The target is a cyanovirin-N domain-containing protein from the fungus Colletotrichum, or possibly one domain of it.

Target sequence: MIFRDIKVLGHFVVLCSVLNHASGQQQVSQLVQREPSVQPREFLLSCVDWGTLKDAKYNMAAYCRTTTGNWTWSVLDLNHCLVNNNGTLIAQDEGYFFLTADSCSSDNATTSWANYKCSTKAIERSGGNIDHDIDLNGVVGNDNGTLVCGSHAYKGRVLSQEQVHWSKDGIVVS

The site includes a loop from Lys54 to Tyr58, a largely nonpolar patch of Tyr96, Phe98 and Leu99, and polar residues such as Asp77, Asn79 and Asp102. The binder is a 64-residue minibinder with two helices joined by a long loop.

Starting binder: QTLKRLRRQQAVRVAKEYYPQMEDAALAGAGPGPDPGADPSSPPFISDDTAFEIKEMYQALLAQ

Predicted structure:
Amino acid sequence: MIFRDIKVLGHFVVLCSVLNHASGQQQVSQLVQREPSVQPREFLLSCVDWGTLKDAKYNMAAYCRTTTGNWTWSVLDLNHCLVNNNGTLIAQDEGYFFLTADSCSSDNATTSWANYKCSTKAIERSGGNIDHDIDLNGVVGNDNGTLVCGSHAYKGRVLSQEQVHWSKDGIVVS
Amino acid sequence: QTLKRLRRQQAVRVAKEYYPQMEDAALAGAGPGPDPGADPSSPPFISDDTAFEIKEMYQALLAQ
């Protein structure tokens, strides 16, 4: 039956060639986007110099761009962002993962992902701690220069430049 | 008995300074807590040592 087979092939071919040609004007030259007021995730798009705090590894800091093109430091307590779900770190509002996660560390060696690893507890009687990584770039965003996370955009705390110091063991906030 | 109850109460009080809305067996449900991240009088962010102390105080009581 030509009608059935032609209809399927015809719609596919016509849609691909006609729509691409008719709507295919030069959109590439219009890719200059306004900075959004809130980035709920993907903080690496607009933040640099991120890391965890020395001796307070449940917290992170970063230097993030504002909507006006300025830059601000902020600190975010990840206990408002993450839960330990039976050994796996996942994004969850007010997860308080510190209760069952130890030995946390960050790795900022790449610019496309933000590795954060902890020794997490699974069900106590079925096993011990395991090391588990999460990419914080899938969890943490930027609200006009301040780190945020979660479905309610929990905001971190803005820091002055004088409050932030680098050490080999993490970021020091005074 | 009395000492165990006091140590458990202390662990809960310390944890509540940092996380007022955290649920536990002693305080079921959400109580009115300060707005997270907006209160300049909030305690500093939790240190690794403080987190460990809270976990040790609470877990020791659960083992008894």

All structures and effects here come from computer predictions, and none has been confirmed by experiment. Each variant mutates the binder and is compared with the best design so far, which changes only where stated.

## Variant 1

Q: What does A51L do?

A: Predicted binding is greatly reduced. Binder Ala51, in helix 2, rests against target Tyr58 and Phe98. With leucine, the model cannot place the binder reliably, suggesting too little room for a larger side chain.

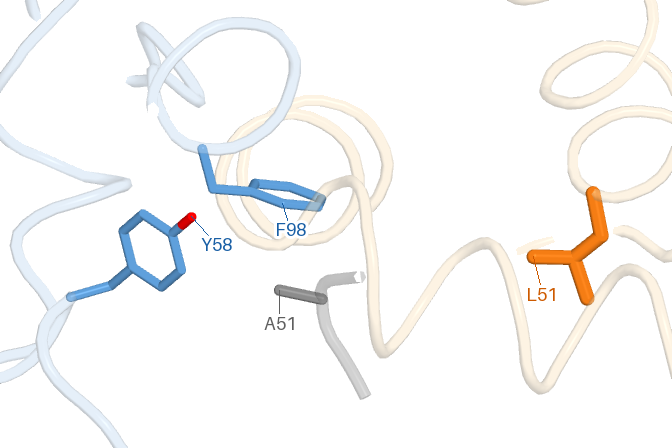
A51L overlaid on the earlier pose near Tyr58 and Phe98, with the old side chain gray, the new one orange and target residues blue. Only one of the repeated predictions is pictured each time, with dashes for its possible hydrogen bonds; a bond that most other predictions lack is treated as absent in the text.

## Variant 2

Q: How does G37S + K55I fare?

A: Computed binding goes down sharply, and the pose becomes uncertain. Binder Lys55, in helix 2, lies against target Phe98 and Leu99 and hydrogen-bonds to Tyr58 and the backbone of Phe98 and Ala101. Isoleucine cannot make those bonds, a likely cost, though the loop mutation away from the interface may contribute.

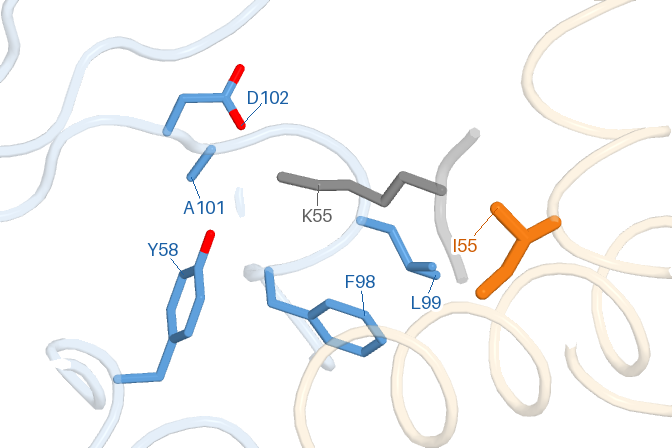
K55I overlaid near target Tyr58, Phe98 and Ala101.

## Variant 3

Q: What follows from P36M + S47F + A51L + K55I?

A: The binder is far less likely to bind, by the model, and finds no dependable pose. Binder Pro36 has no lasting contact, and Ser47 only grazes target Asp55 and Ala56. The suspected crowding at 51 and lost hydrogen bonds at 55 could suffice as an explanation.

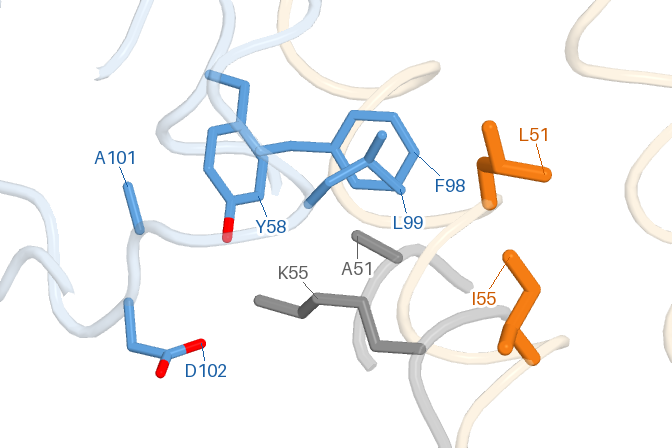
K55I and A51L overlaid near target Tyr58, Phe98 and Leu99.

## Variant 4

Q: What about P36S + F45W + I46V + S47T?

A: Predicted binding is weaker, with no clear placement. In the binder loop, Phe45 touches target Leu53, Asn59, Val75, Arg157 and Val173, while Ile46 touches Phe98. A larger ring and a shorter neighbour may fit poorly, but no single mutation can be blamed.

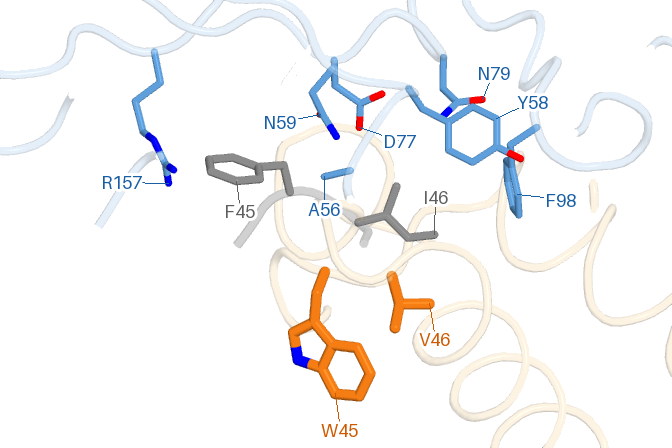
F45W and I46V overlaid near target Asn59, Phe98 and Arg157.

## Variant 5

Q: How does Y18L + M22F + D48N + M57F compare?

A: Computed binding goes down, and the pose is unreliable. Binder Met22 touches target Tyr96, while Tyr18 and Met57 make no regular contact. Binder Asp48, in helix 2, hydrogen-bonds to the backbone of target Asp55, Ala56 and Lys57. Asparagine removes a like charge near Asp55 but may hold this loop less well.

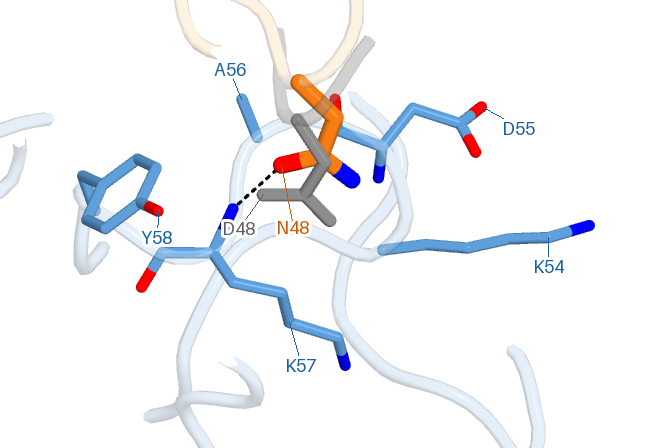
D48N beside target Asp55, Ala56 and Lys57.

## Variant 6

Q: What does D48S + K55Q change?

A: Predicted binding is much weaker, and the model settles on no pose. Both replacements are polar, but shorter and uncharged. They may fail to reach the target backbone groups that binder Asp48 and Lys55 hold.

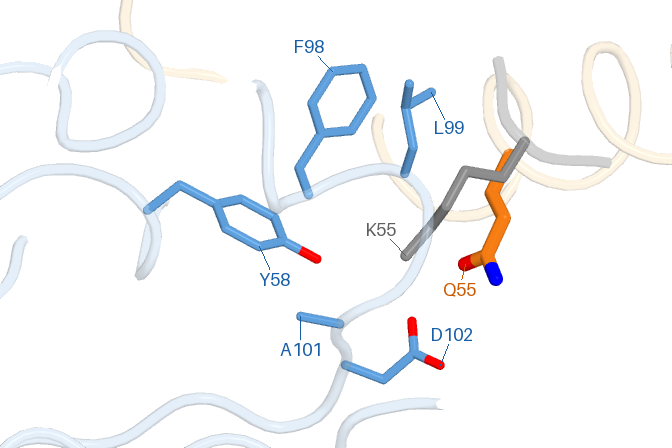
K55Q overlaid near target Tyr58, Phe98 and Ala101.

## Variant 7

Q: What comes of M22I + F45I + D48A + I54L?

A: Computed binding falls steeply, leaving the placement in doubt. The binder loses its ring at 45 and its polar side chain at 48, and reshapes its contacts with target Tyr96 (from 22) and Phe98 (from 54). Any of these could matter.

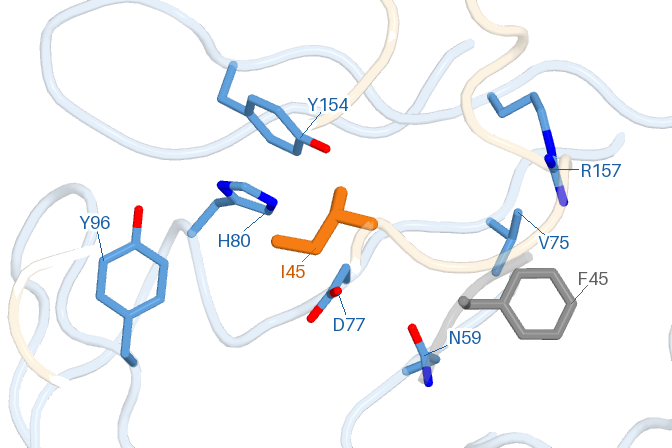
F45I overlaid near target Asn59, Val75 and Arg157.

## Variant 8

Q: How does Y19L + L27I + G31E + F45Y fare?

A: Predicted binding is improved, and this becomes the best design so far. The pose shifts. Binder Tyr45 lies against target Leu53, Ala56 and Asn59, while positions 27 and 31 stay clear of the target.

In helix 1, binder Leu19 gives up tyrosine's hydrogen bonds to target Asp77 and Asn79, but neighbouring Tyr18 takes them over. Binder Val14 now meets target Tyr96 and Phe98, and Glu17 bonds to His80, while Met22 leaves Tyr96. The gain cannot be assigned to one mutation.

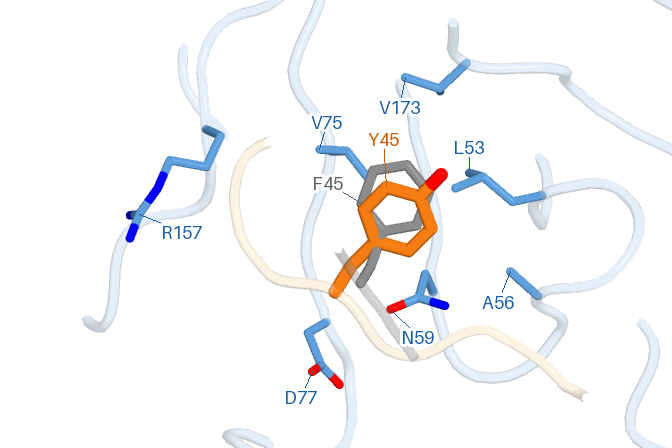
F45Y beside target Leu53, Ala56 and Asn59.

## Variant 9

Q: What does V14T + Y18F + I54L + A63L do?

A: Predicted binding is sharply reduced, with no trustworthy pose. Binder Phe18 lacks the hydroxyl that bonds to target Asp77 and Asn79, and Thr14 brings polarity to the aromatic patch. Both are plausible costs, as is reshaping position 54 against target Phe98. Binder Ala63 lies outside the interface.

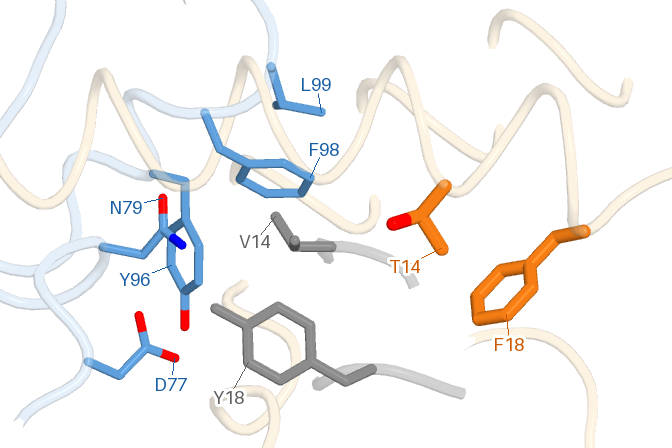
Y18F and V14T overlaid near target Asp77, Asn79, Tyr96 and Phe98.

## Variant 10

Q: What about Y18L + I46W + D48H + A63E?

A: By the model, binding is much less likely, and the pose is unresolved. Binder Leu18 cannot keep tyrosine's hydrogen bonds. Trp46 may crowd target Tyr58 and Phe98, and His48 may disturb the bonds to the target's loop backbone.

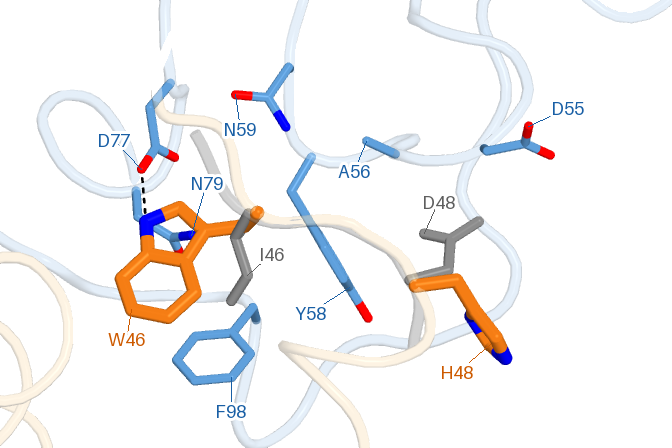
I46W and D48H beside target Asp55, Tyr58 and Phe98.

## Variant 11

Q: How does R7K + Y18L + S47T + Y58L compare?

A: Computed binding drops a long way, and placement is uncertain. The binder again loses Tyr18, and also its own Tyr58, which leans on target Leu99 from helix 2. These losses seem likelier causes than the changes at 7 and 47, which have little or no target contact.

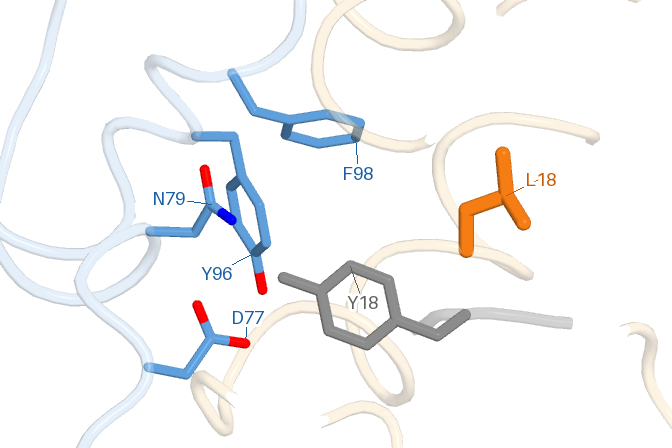
Y18L overlaid near target Asp77, Asn79 and Phe98.

## Variant 12

Q: What follows from E17D + K55R?

A: Predicted binding is far weaker, without a reliable pose. Both charges are kept, so geometry may be responsible. Binder Asp17 may fall short of target His80, and arginine's broad tip may not fit where lysine bonds to target Tyr58 and Ala101.

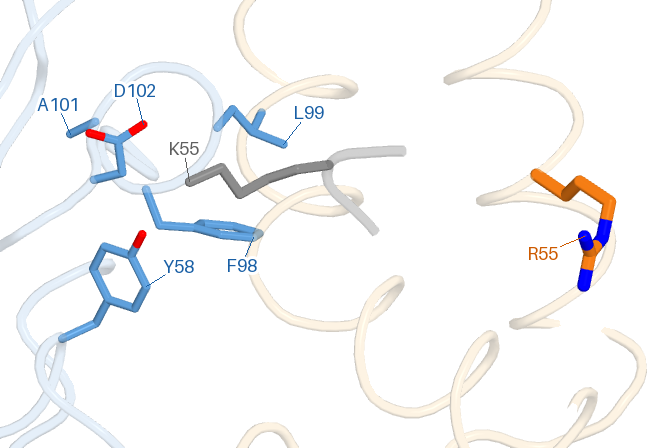
K55R overlaid near target Tyr58, Phe98 and Ala101.

## Variant 13

Q: What does K16V + L19Y do?

A: Predicted binding is stronger, and both mutations are carried forward. The pose shifts again. Restored binder Tyr19 hydrogen-bonds to target Asp77 and Asn79 and lies against Tyr96 and Phe98. Binder Val16 meets target Tyr96, which Lys16 did not, and Ala15 meets Leu99.

This nonpolar packing may outweigh the lost contacts of binder Val14 and Glu17, and the approach of binder Glu23 to like-charged target Asp77.

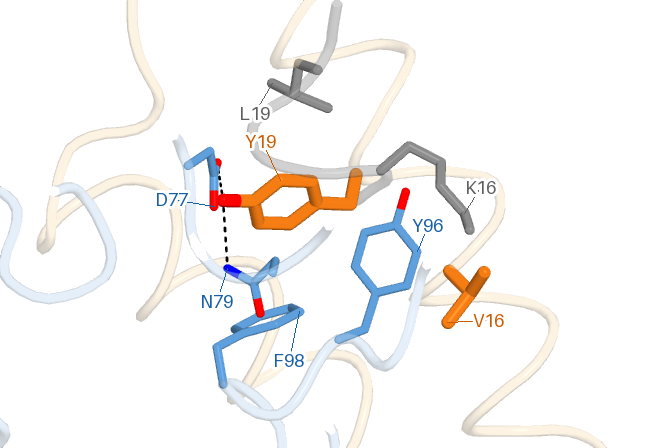
L19Y and K16V near target Asp77, Asn79, Tyr96 and Phe98, with the old binder overlaid on the new pose.

## Variant 14

Q: How does P44I + K55Y fare?

A: Computed binding goes down heavily, and no convincing pose remains. Binder Lys55 by now also forms a salt bridge with target Asp102, which tyrosine cannot replace. Binder Pro44 only brushes target Arg157, but removing it could loosen the loop.

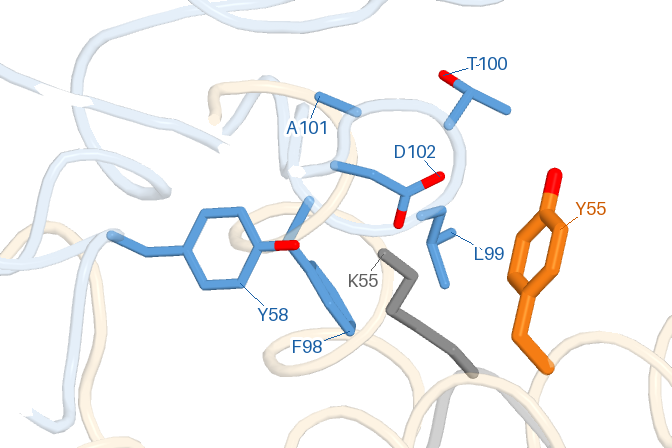
K55Y overlaid near target Tyr58, Phe98 and Asp102.

## Variant 15

Q: What does S47T do?

A: Predicted binding is improved, making this the best design so far. Like serine, binder Thr47 only skims target Asp55 and Ala56, so the contacts do not explain the gain. S47T also appears in variants 4 and 11, where the accompanying mutations probably mask any benefit.

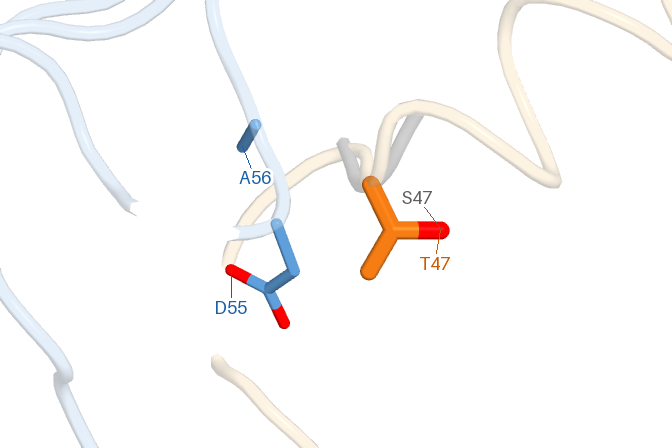
S47T beside target Asp55 and Ala56.

## Variant 16

Q: What comes of P20G + I27H + I46L + I54Q?

A: Predicted binding is greatly reduced. Binder Leu46 gains contact with target Phe98 and a backbone bond to Asn59, and Gln54 still touches Phe98. However, binder Gly20 loses target Tyr96, and His27 hardly reaches Arg157. Binder Tyr19 loses Asn79 and Phe98, and Tyr45 its bond to target Asp55. A loosened helix 1 may outweigh the added contacts.

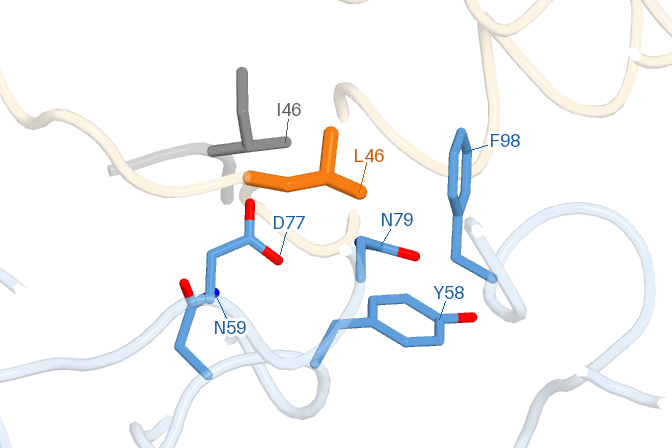
I46L beside target Asn59 and Phe98.

## The overall best design

Variant 15 is the best, with a confidently modelled interface and far stronger predicted binding than the start. It carries K16V + L27I + G31E + F45Y + S47T, with position 19 back at tyrosine.

Final binder: QTLKRLRRQQAVRVAVEYYPQMEDAAIAGAEPGPDPGADPSSPPYITDDTAFEIKEMYQALLAQ

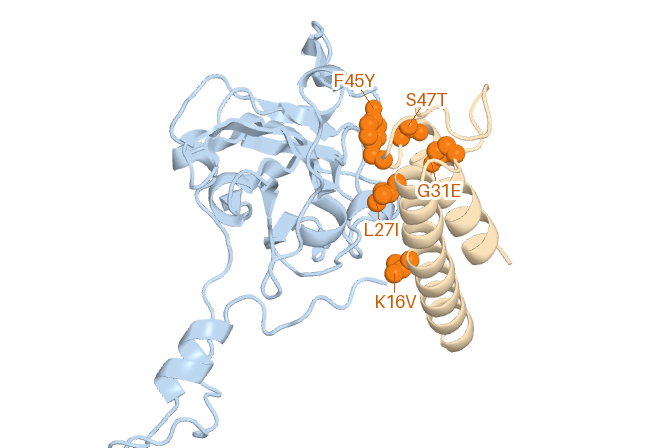
The final complex, with the target pale blue, the binder pale orange and side chains that differ from the start as orange spheres.

## What this target wants

The predictions favor nonpolar cover for target Tyr96, Phe98 and Leu99, supplied by binder Val12, Ala15, Val16, Pro20, Ile54 and Tyr58, with a small alanine at 51. They also favor a helix 1 tyrosine, finally Tyr19, whose ring joins that patch while its hydroxyl reaches target Asp77 and Asn79.

Binder Asp48 holds the backbone of the target loop, and Lys55 combines packing, hydrogen bonds and a salt bridge to target Asp102. In the binder loop, the predictions favor Tyr45 against target Leu53, Ala56 and Val173, and threonine over serine at 47.

They argue against enlarging Ala51, replacing Asp48 or Lys55, or leaving target Asp77 and Asn79 without a tyrosine partner. Only A51L and S47T are tested alone, so the other preferences are inferred from combined mutations.